Researcher: The target is a fungal N-terminal domain-containing protein from leotiomyceta: MVVPAFGFSVGDFIAAIELCAKVGKSLRTVGGASDDYQHVAIELEGLQLALARLQALEPTESNVSQVNAIRGMALACRLPLQEFLTKIQTYESQMGPWAASSLKGAGKKAKWAVFITQDVQKLRGMVSAKVWSINLLLATHAS

The starting design is an 84-residue minibinder: MSDEQISMRILFHKMLLKKMKNIAKNGSLKDLKRILMVAKQQYKDLKELLKKTKNPELKKQIKSLMKESKSFIKILKKKIKEKQ

Modelled complex:
Amino acid sequence: MVVPAFGFSVGDFIAAIELCAKVGKSLRTVGGASDDYQHVAIELEGLQLALARLQALEPTESNVSQVNAIRGMALACRLPLQEFLTKIQTYESQMGPWAASSLKGAGKKAKWAVFITQDVQKLRGMVSAKVWSINLLLATHAS
Amino acid sequence: MSDEQISMRILFHKMLLKKMKNIAKNGSLKDLKRILMVAKQQYKDLKELLKKTKNPELKKQIKSLMKESKSFIKILKKKIKEKQ
């Protein structure tokens, strides 16, 4: 498989897929049965599939620029996903020792609940748009 | 971020906007709502890309796409309102 000349490697796609999986795992751990968290985790599985398809795709001479553009945009997910992973892992570490049995723990829990909900909604919007856009453009080039 | 990488992101947004406009011509309410969500995210992405861009010619292209994206968002909102 040929990797595009614009600095993308097979390793970049593998790392991005692993990052999606890590974020999805953290969302399921933190969110339990929450519909928003489960929806984002499912959308991240879709992004993993899109990344895998882009890694395996063999461009033609006529569409190589377009394929490279789609690959670059797909890999652009890495930074916001890493930033989110850092935030949710911080949340996970603070919830464990601060069970709701203390006033200080209860106040911290309420603050983090607002923070995480807002960030999950932002992540949902970004991931959903990216998955849909990639799949739309890939369907055009697959035909 | 290199100018080449920025150019590739500009190309992606051009392709996406063209495809969204084509679908929106005869799109269902469900299609239009999905496209509106994606177009709003596209505008945010272009705004962030502009901040990272130093090359004046590439800035000009991004600004042009942002204008086109914003105009398209207004059209989508109007079409959605007409179908509700």

How does it sit on the target?

Modeller: All structures and binding effects discussed here are computed, and none is measured. Two binder helices lie against a mostly helical surface. On the first, F12 nestles among target A69, I70, M73 and L137, flanked by binder M8, R9, L11, M15 and L16, while K19 hydrogen-bonds to target T140. On the second, R34, I35 and V38 gather around target W132, and Q41 reaches target M126 and A129.

Researcher: How does Q41→M in the binder look for binding?

Modeller: Promising: predicted binding improves. Methionine keeps glutamine's contacts with target M126 and A129 and adds G125. Replacing a polar amide with a flexible, nonpolar side chain probably suits this greasy patch. The variant becomes the best design so far.

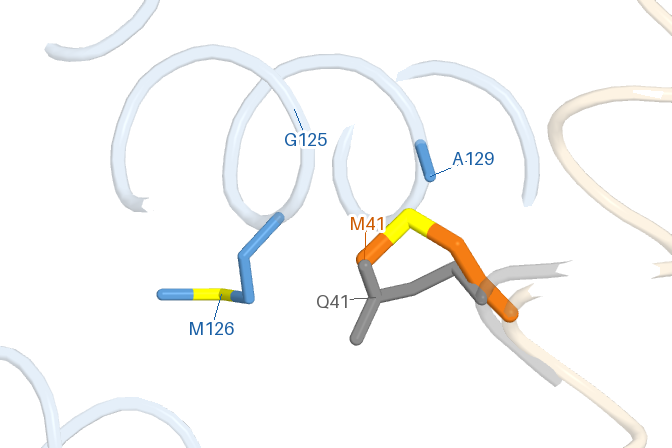
Q41→M, with the old side chain in gray, the new one in orange, and target G125, M126 and A129 in blue. Throughout, dashed lines are the polar contacts of just the one model drawn; the text follows the consensus of the predictions, so the two can differ.

Researcher: True or false: R9→E with L16→F would cost the binder some binding.

Modeller: True, a great deal is predicted to be lost. R9 touches target M73 and L16 touches target S133, but the variant cannot be placed reliably. Phenylalanine may be too bulky, or glutamate may suit the methionine poorly; the pair doesn't separate these possibilities. Neither mutation is kept.

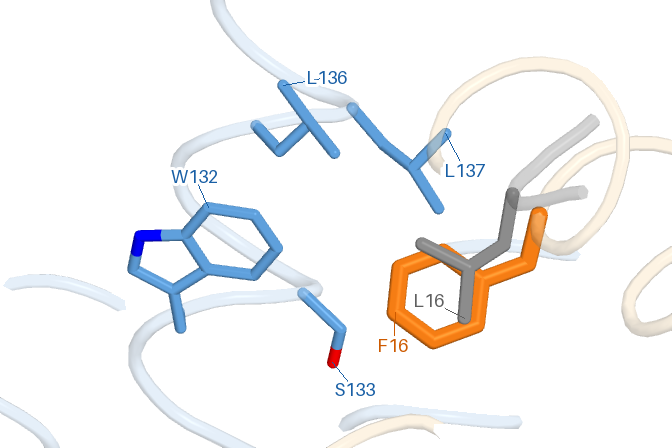
L16→F beside target W132, S133, L136 and L137.

Researcher: I'm thinking about E4→A with M8→R. Worth it?

Modeller: Probably not; binding is predicted to fall sharply. In the best design so far, E4 meets target F6, and M8 meets target F8, N68 and A69. The variant sits differently, with neither new residue holding a steady contact. Losing those contacts may unseat the start of the first helix. Both mutations are dropped.

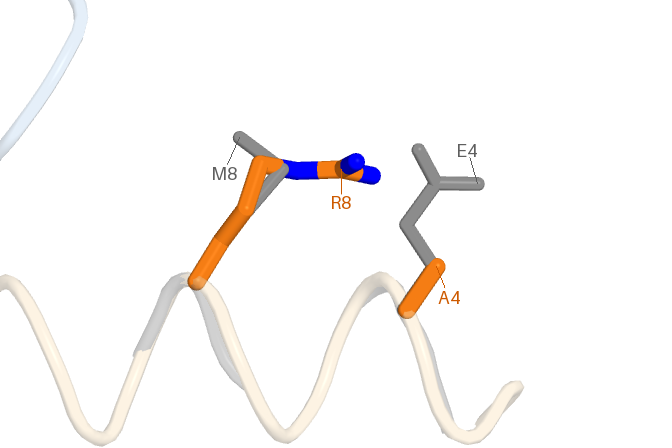
M8→R and E4→A, with the old binder laid onto the new pose and no target residue close enough to draw.

Researcher: How should E4→S with L11→K rank against the best design so far?

Modeller: Below it in predicted binding, so it is set aside. Serine gives up the contact with target F6. Lysine still reaches target S65, Q66 and A69, as leucine does, but brings a charge that may be costly to shield from water. Farther along, binder K19 loses its hydrogen bond to target T140. Any of these changes could contribute.

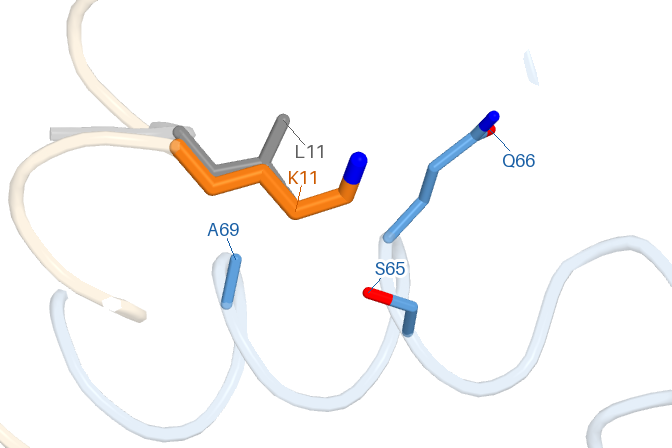
L11→K beside target S65, Q66 and A69.

Researcher: Does L11→M with R34→D impair binding?

Modeller: Yes, modelled binding is severely impaired. L11 rests against target S65, Q66 and A69, and R34 against target W132; with the mutations, no dependable arrangement emerges. Arginine can lie along a tryptophan ring in a way that short, negative aspartate cannot, though the methionine may share the blame. Neither is carried forward.

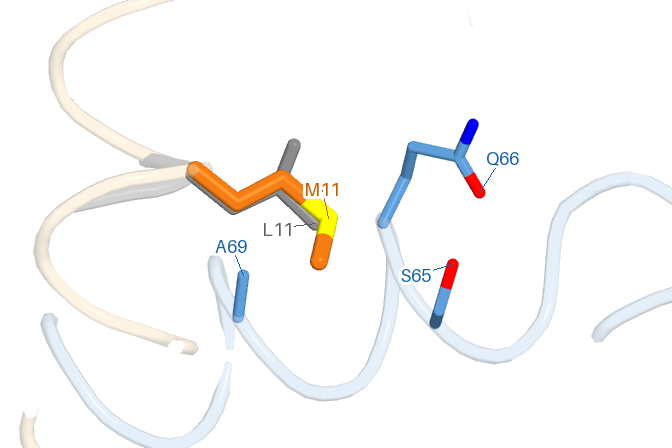
L11→M, laid onto the earlier design's pose, with target S65, Q66 and A69.

Researcher: Is the variant with H13→Y and M15→K going to bind worse?

Modeller: Yes, far worse by prediction, and it is discarded. Beforehand, H13 touches target M73, while M15 spans target Q66 and L137. Afterwards, the binder's position is uncertain. A charge beside the target's leucine is a plausible problem, and so is fitting in the larger tyrosine ring.

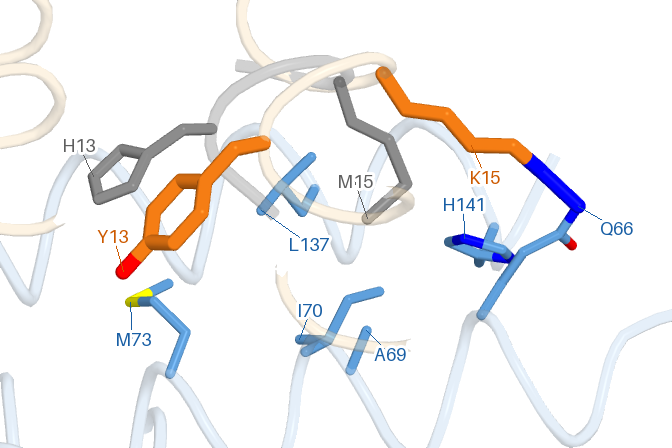
M15→K and H13→Y with target Q66, A69, I70, M73, L137 and H141.

Researcher: How does F12→V look for binding?

Modeller: Very poor; computed binding deteriorates steeply. Phenylalanine bridges target A69, I70 and M73 on one side and L137 on the other. With valine, there is no convincing bound arrangement. The small, branched side chain probably cannot fill that hydrophobic space, and it is also less at home in a helix. F12 stays.

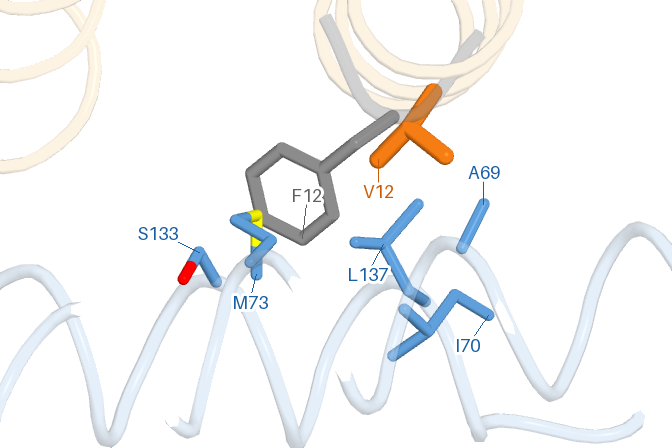
F12→V among target A69, I70, M73, S133 and L137.

Researcher: True or false: L11→K with M15→R would cost some binding.

Modeller: True, and the predicted loss is large. L11 and M15 together cover target S65, Q66, A69 and L137, whereas the variant has no clear seat. Positive charges on successive turns probably disrupt the helix's nonpolar face. Both mutations are left behind.

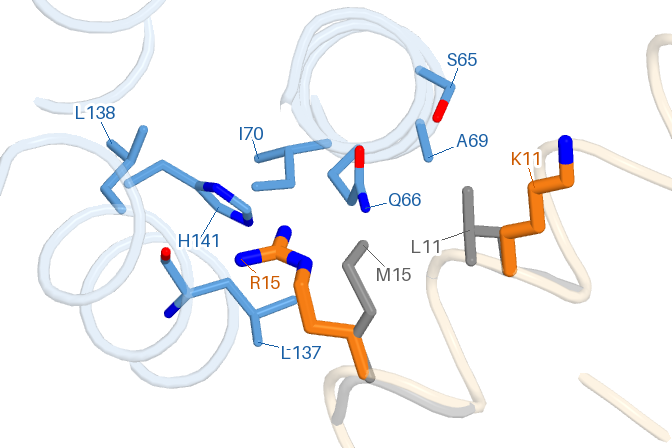
M15→R and L11→K, laid onto the earlier design's pose, with target S65, Q66, A69, I70, L137, L138 and H141.

Researcher: What about F12→M? Is it worth making?

Modeller: Probably not; binding is expected to drop heavily. The ring's contacts with target A69, I70, M73 and L137 give way to an uncertain placement. Methionine is long and nonpolar, so hydrophobicity alone seems insufficient here, and the ring's flat, rigid shape may matter. The design keeps F12.

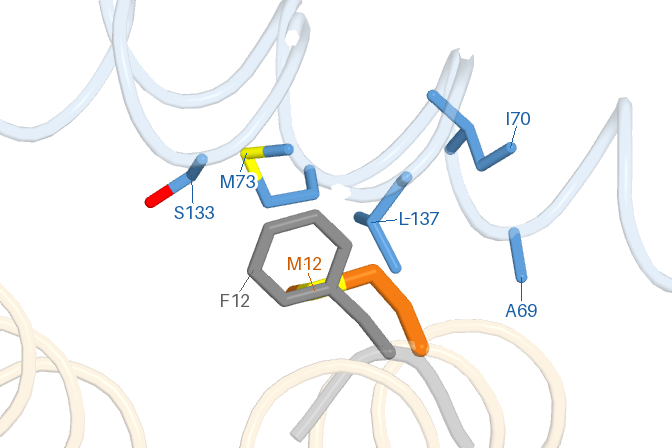
F12→M among target A69, I70, M73, S133 and L137.

Researcher: Where should M8→L with F12→L rank against the best design so far?

Modeller: Far below it in modelled binding, so neither is adopted. M8's contacts with target F8, N68 and A69, and F12's with its hydrophobic cluster, can no longer be traced with confidence. The single mutations at binder position 12 make loss of the ring a likely cause, but M8→L's share is unknown.

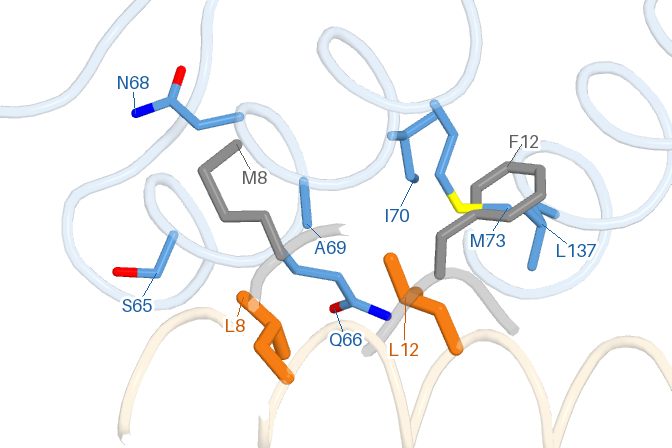
F12→L and M8→L with target S65, Q66, N68, A69, I70, M73 and L137.

Researcher: Does R9→F with T53→V impair binding?

Modeller: No, it improves predicted binding. Where arginine touches only target M73, phenylalanine also covers G72 and A76, whose small size may let a ring lie close to the helix. Binder position 53 is in a loop and makes no lasting target contact either way. Elsewhere, binder D45 gains a salt bridge with target K130. The ring is the more direct explanation, but its effect isn't isolated. Both mutations join Q41→M in the best design so far.

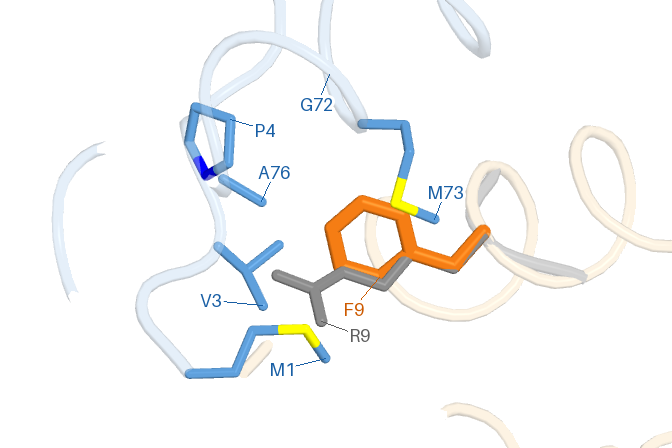
R9→F with target M1, V3, P4, G72, M73 and A76.

Researcher: Is the variant with E4→Y and F12→H going to bind worse?

Modeller: Yes, it is predicted to be much worse, and it isn't kept. E4 meets target F6, and F12 meets target A69, I70, M73 and L137, but the variant's placement is unresolved. Histidine is aromatic, yet probably too small and polar for that cluster. The tyrosine may contribute too.

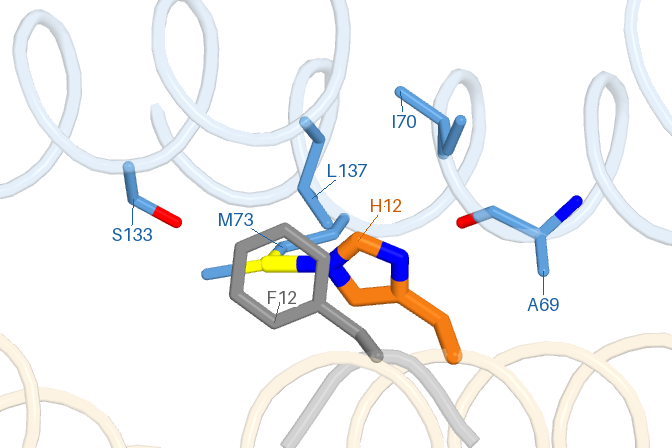
F12→H among target A69, I70, M73, S133 and L137.

Researcher: How does L11→V look?

Modeller: Poor; predicted binding deteriorates. In the current design, leucine reaches target S65 and A69, while valine retains only A69. The shorter side chain appears to leave part of the surface uncovered, even though it remains nonpolar. L11 stays.

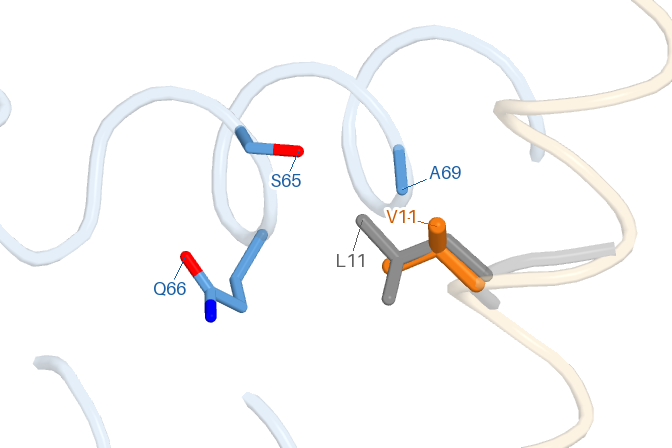
L11→V beside target S65, Q66 and A69.

Researcher: True or false: F9→Y with I35→F would cost some binding.

Modeller: True, a loss is predicted. Tyrosine keeps the contacts with target G72, M73 and A76, and binder position 35 still touches target W132. However, binder I23 loses touch with target W132 and L136. The bulkier F35 might disturb the fit around the tryptophan, or tyrosine's hydroxyl might suit its nonpolar surroundings poorly. Neither mutation is retained.

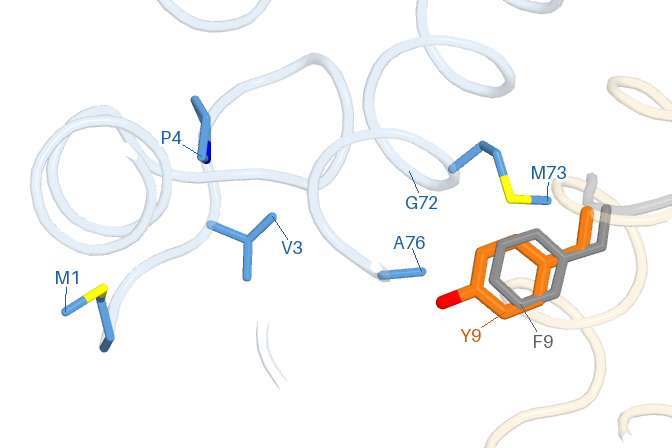
F9→Y with target M1, V3, P4, G72, M73 and A76.

Researcher: I'm considering I23→K with M41→H. Worth it?

Modeller: Probably, yes. A gain in binding is predicted. Histidine gives up methionine's contact with target M126, keeps A129, and sits against G125, hydrogen-bonding to its backbone. Glycine has no side chain, which leaves that backbone accessible. Lysine keeps isoleucine's contact with target W132 but not L136, and binder K19 now reaches target L137. The hydrogen bond may help, as may a positive charge near tryptophan, but the credit can't be divided. This becomes the best design so far.

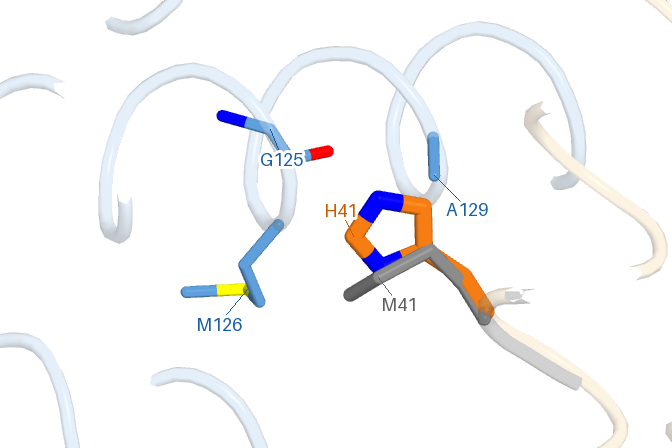
M41→H beside target G125, M126 and A129.

Researcher: How should M8→E with M20→I rank against that design?

Modeller: About level in predicted binding. Glutamate keeps methionine's contacts with target N68 and A69 and trades target F8 for F6. Isoleucine touches target W132, just as M20 does. Both positions seem to allow some variation, although opposing effects could be cancelling. The design stays as it is.

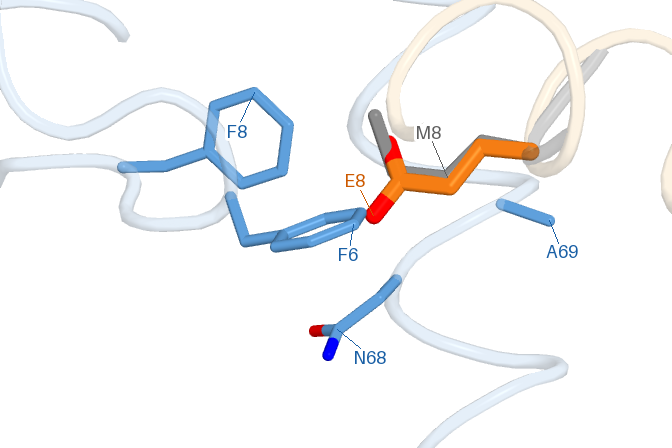
M8→E with target F6, F8, N68 and A69.

Researcher: Does L16→R impair binding?

Modeller: Yes, computed binding is badly impaired. Leucine lies against target S133, and with arginine the binder has no trustworthy placement. Although serine is polar, this one is surrounded by target W132, L136 and L137, so a long, charged side chain probably lacks both room and access to water. L16 stays.

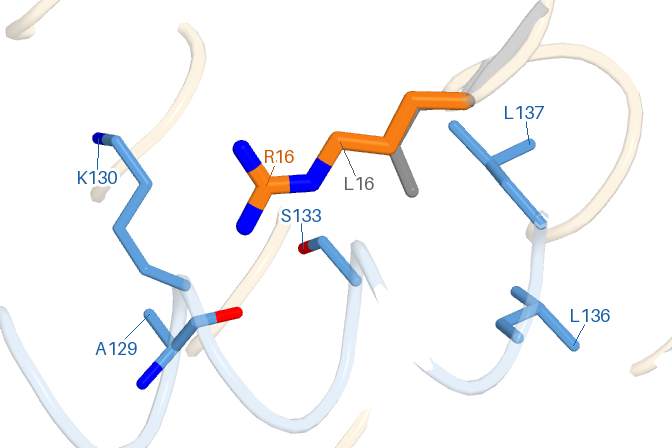
L16→R, laid onto the earlier design's pose, with target A129, K130, S133, L136 and L137.

Researcher: Which design comes out best overall?

Modeller: The one carrying R9→F, I23→K, Q41→H and T53→V relative to the start. Its predicted binding is far better than the starting design's, and its interface is modelled with confidence.

Its sequence is: MSDEQISMFILFHKMLLKKMKNKAKNGSLKDLKRILMVAKHQYKDLKELLKKVKNPELKKQIKSLMKESKSFIKILKKKIKEKQ

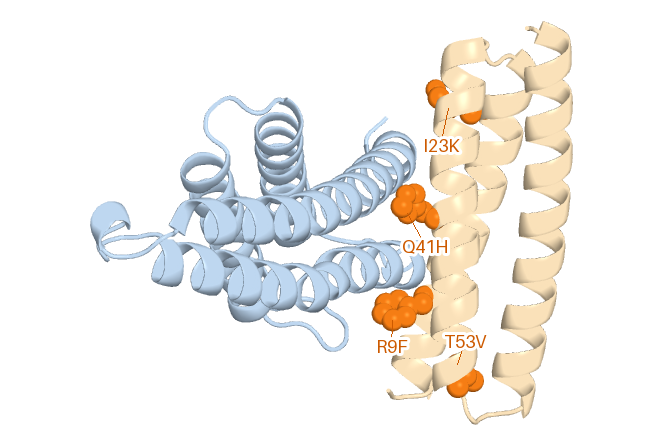
The final complex, with the target in pale blue, the binder in pale orange, and side chains that differ from the start as orange spheres.

Researcher: What does this target want from a binder?

Modeller: The predictions favor a largely nonpolar face on the binder's first helix. The clearest evidence, from single mutations, supports phenylalanine at 12 against target A69, I70, M73 and L137, leucine over valine at 11, and leucine over arginine at 16. Paired mutations also point to phenylalanine at 9 and methionine at 15.

On the second helix, methionine is favored over glutamine at 41, and histidine, hydrogen-bonded to the backbone of target G125, does better still when accompanied by K23. The best design surrounds target W132 with binder M20, K23, R34, I35 and V38, and pairs binder D45 with target K130.

The predictions argue against smaller, more flexible or more polar replacements for F12, and against positive charge at binder position 16. With less certainty, because those mutations come in pairs, they also discourage positive charge at 8, 11 and 15, aspartate at 34 and extra bulk at 35.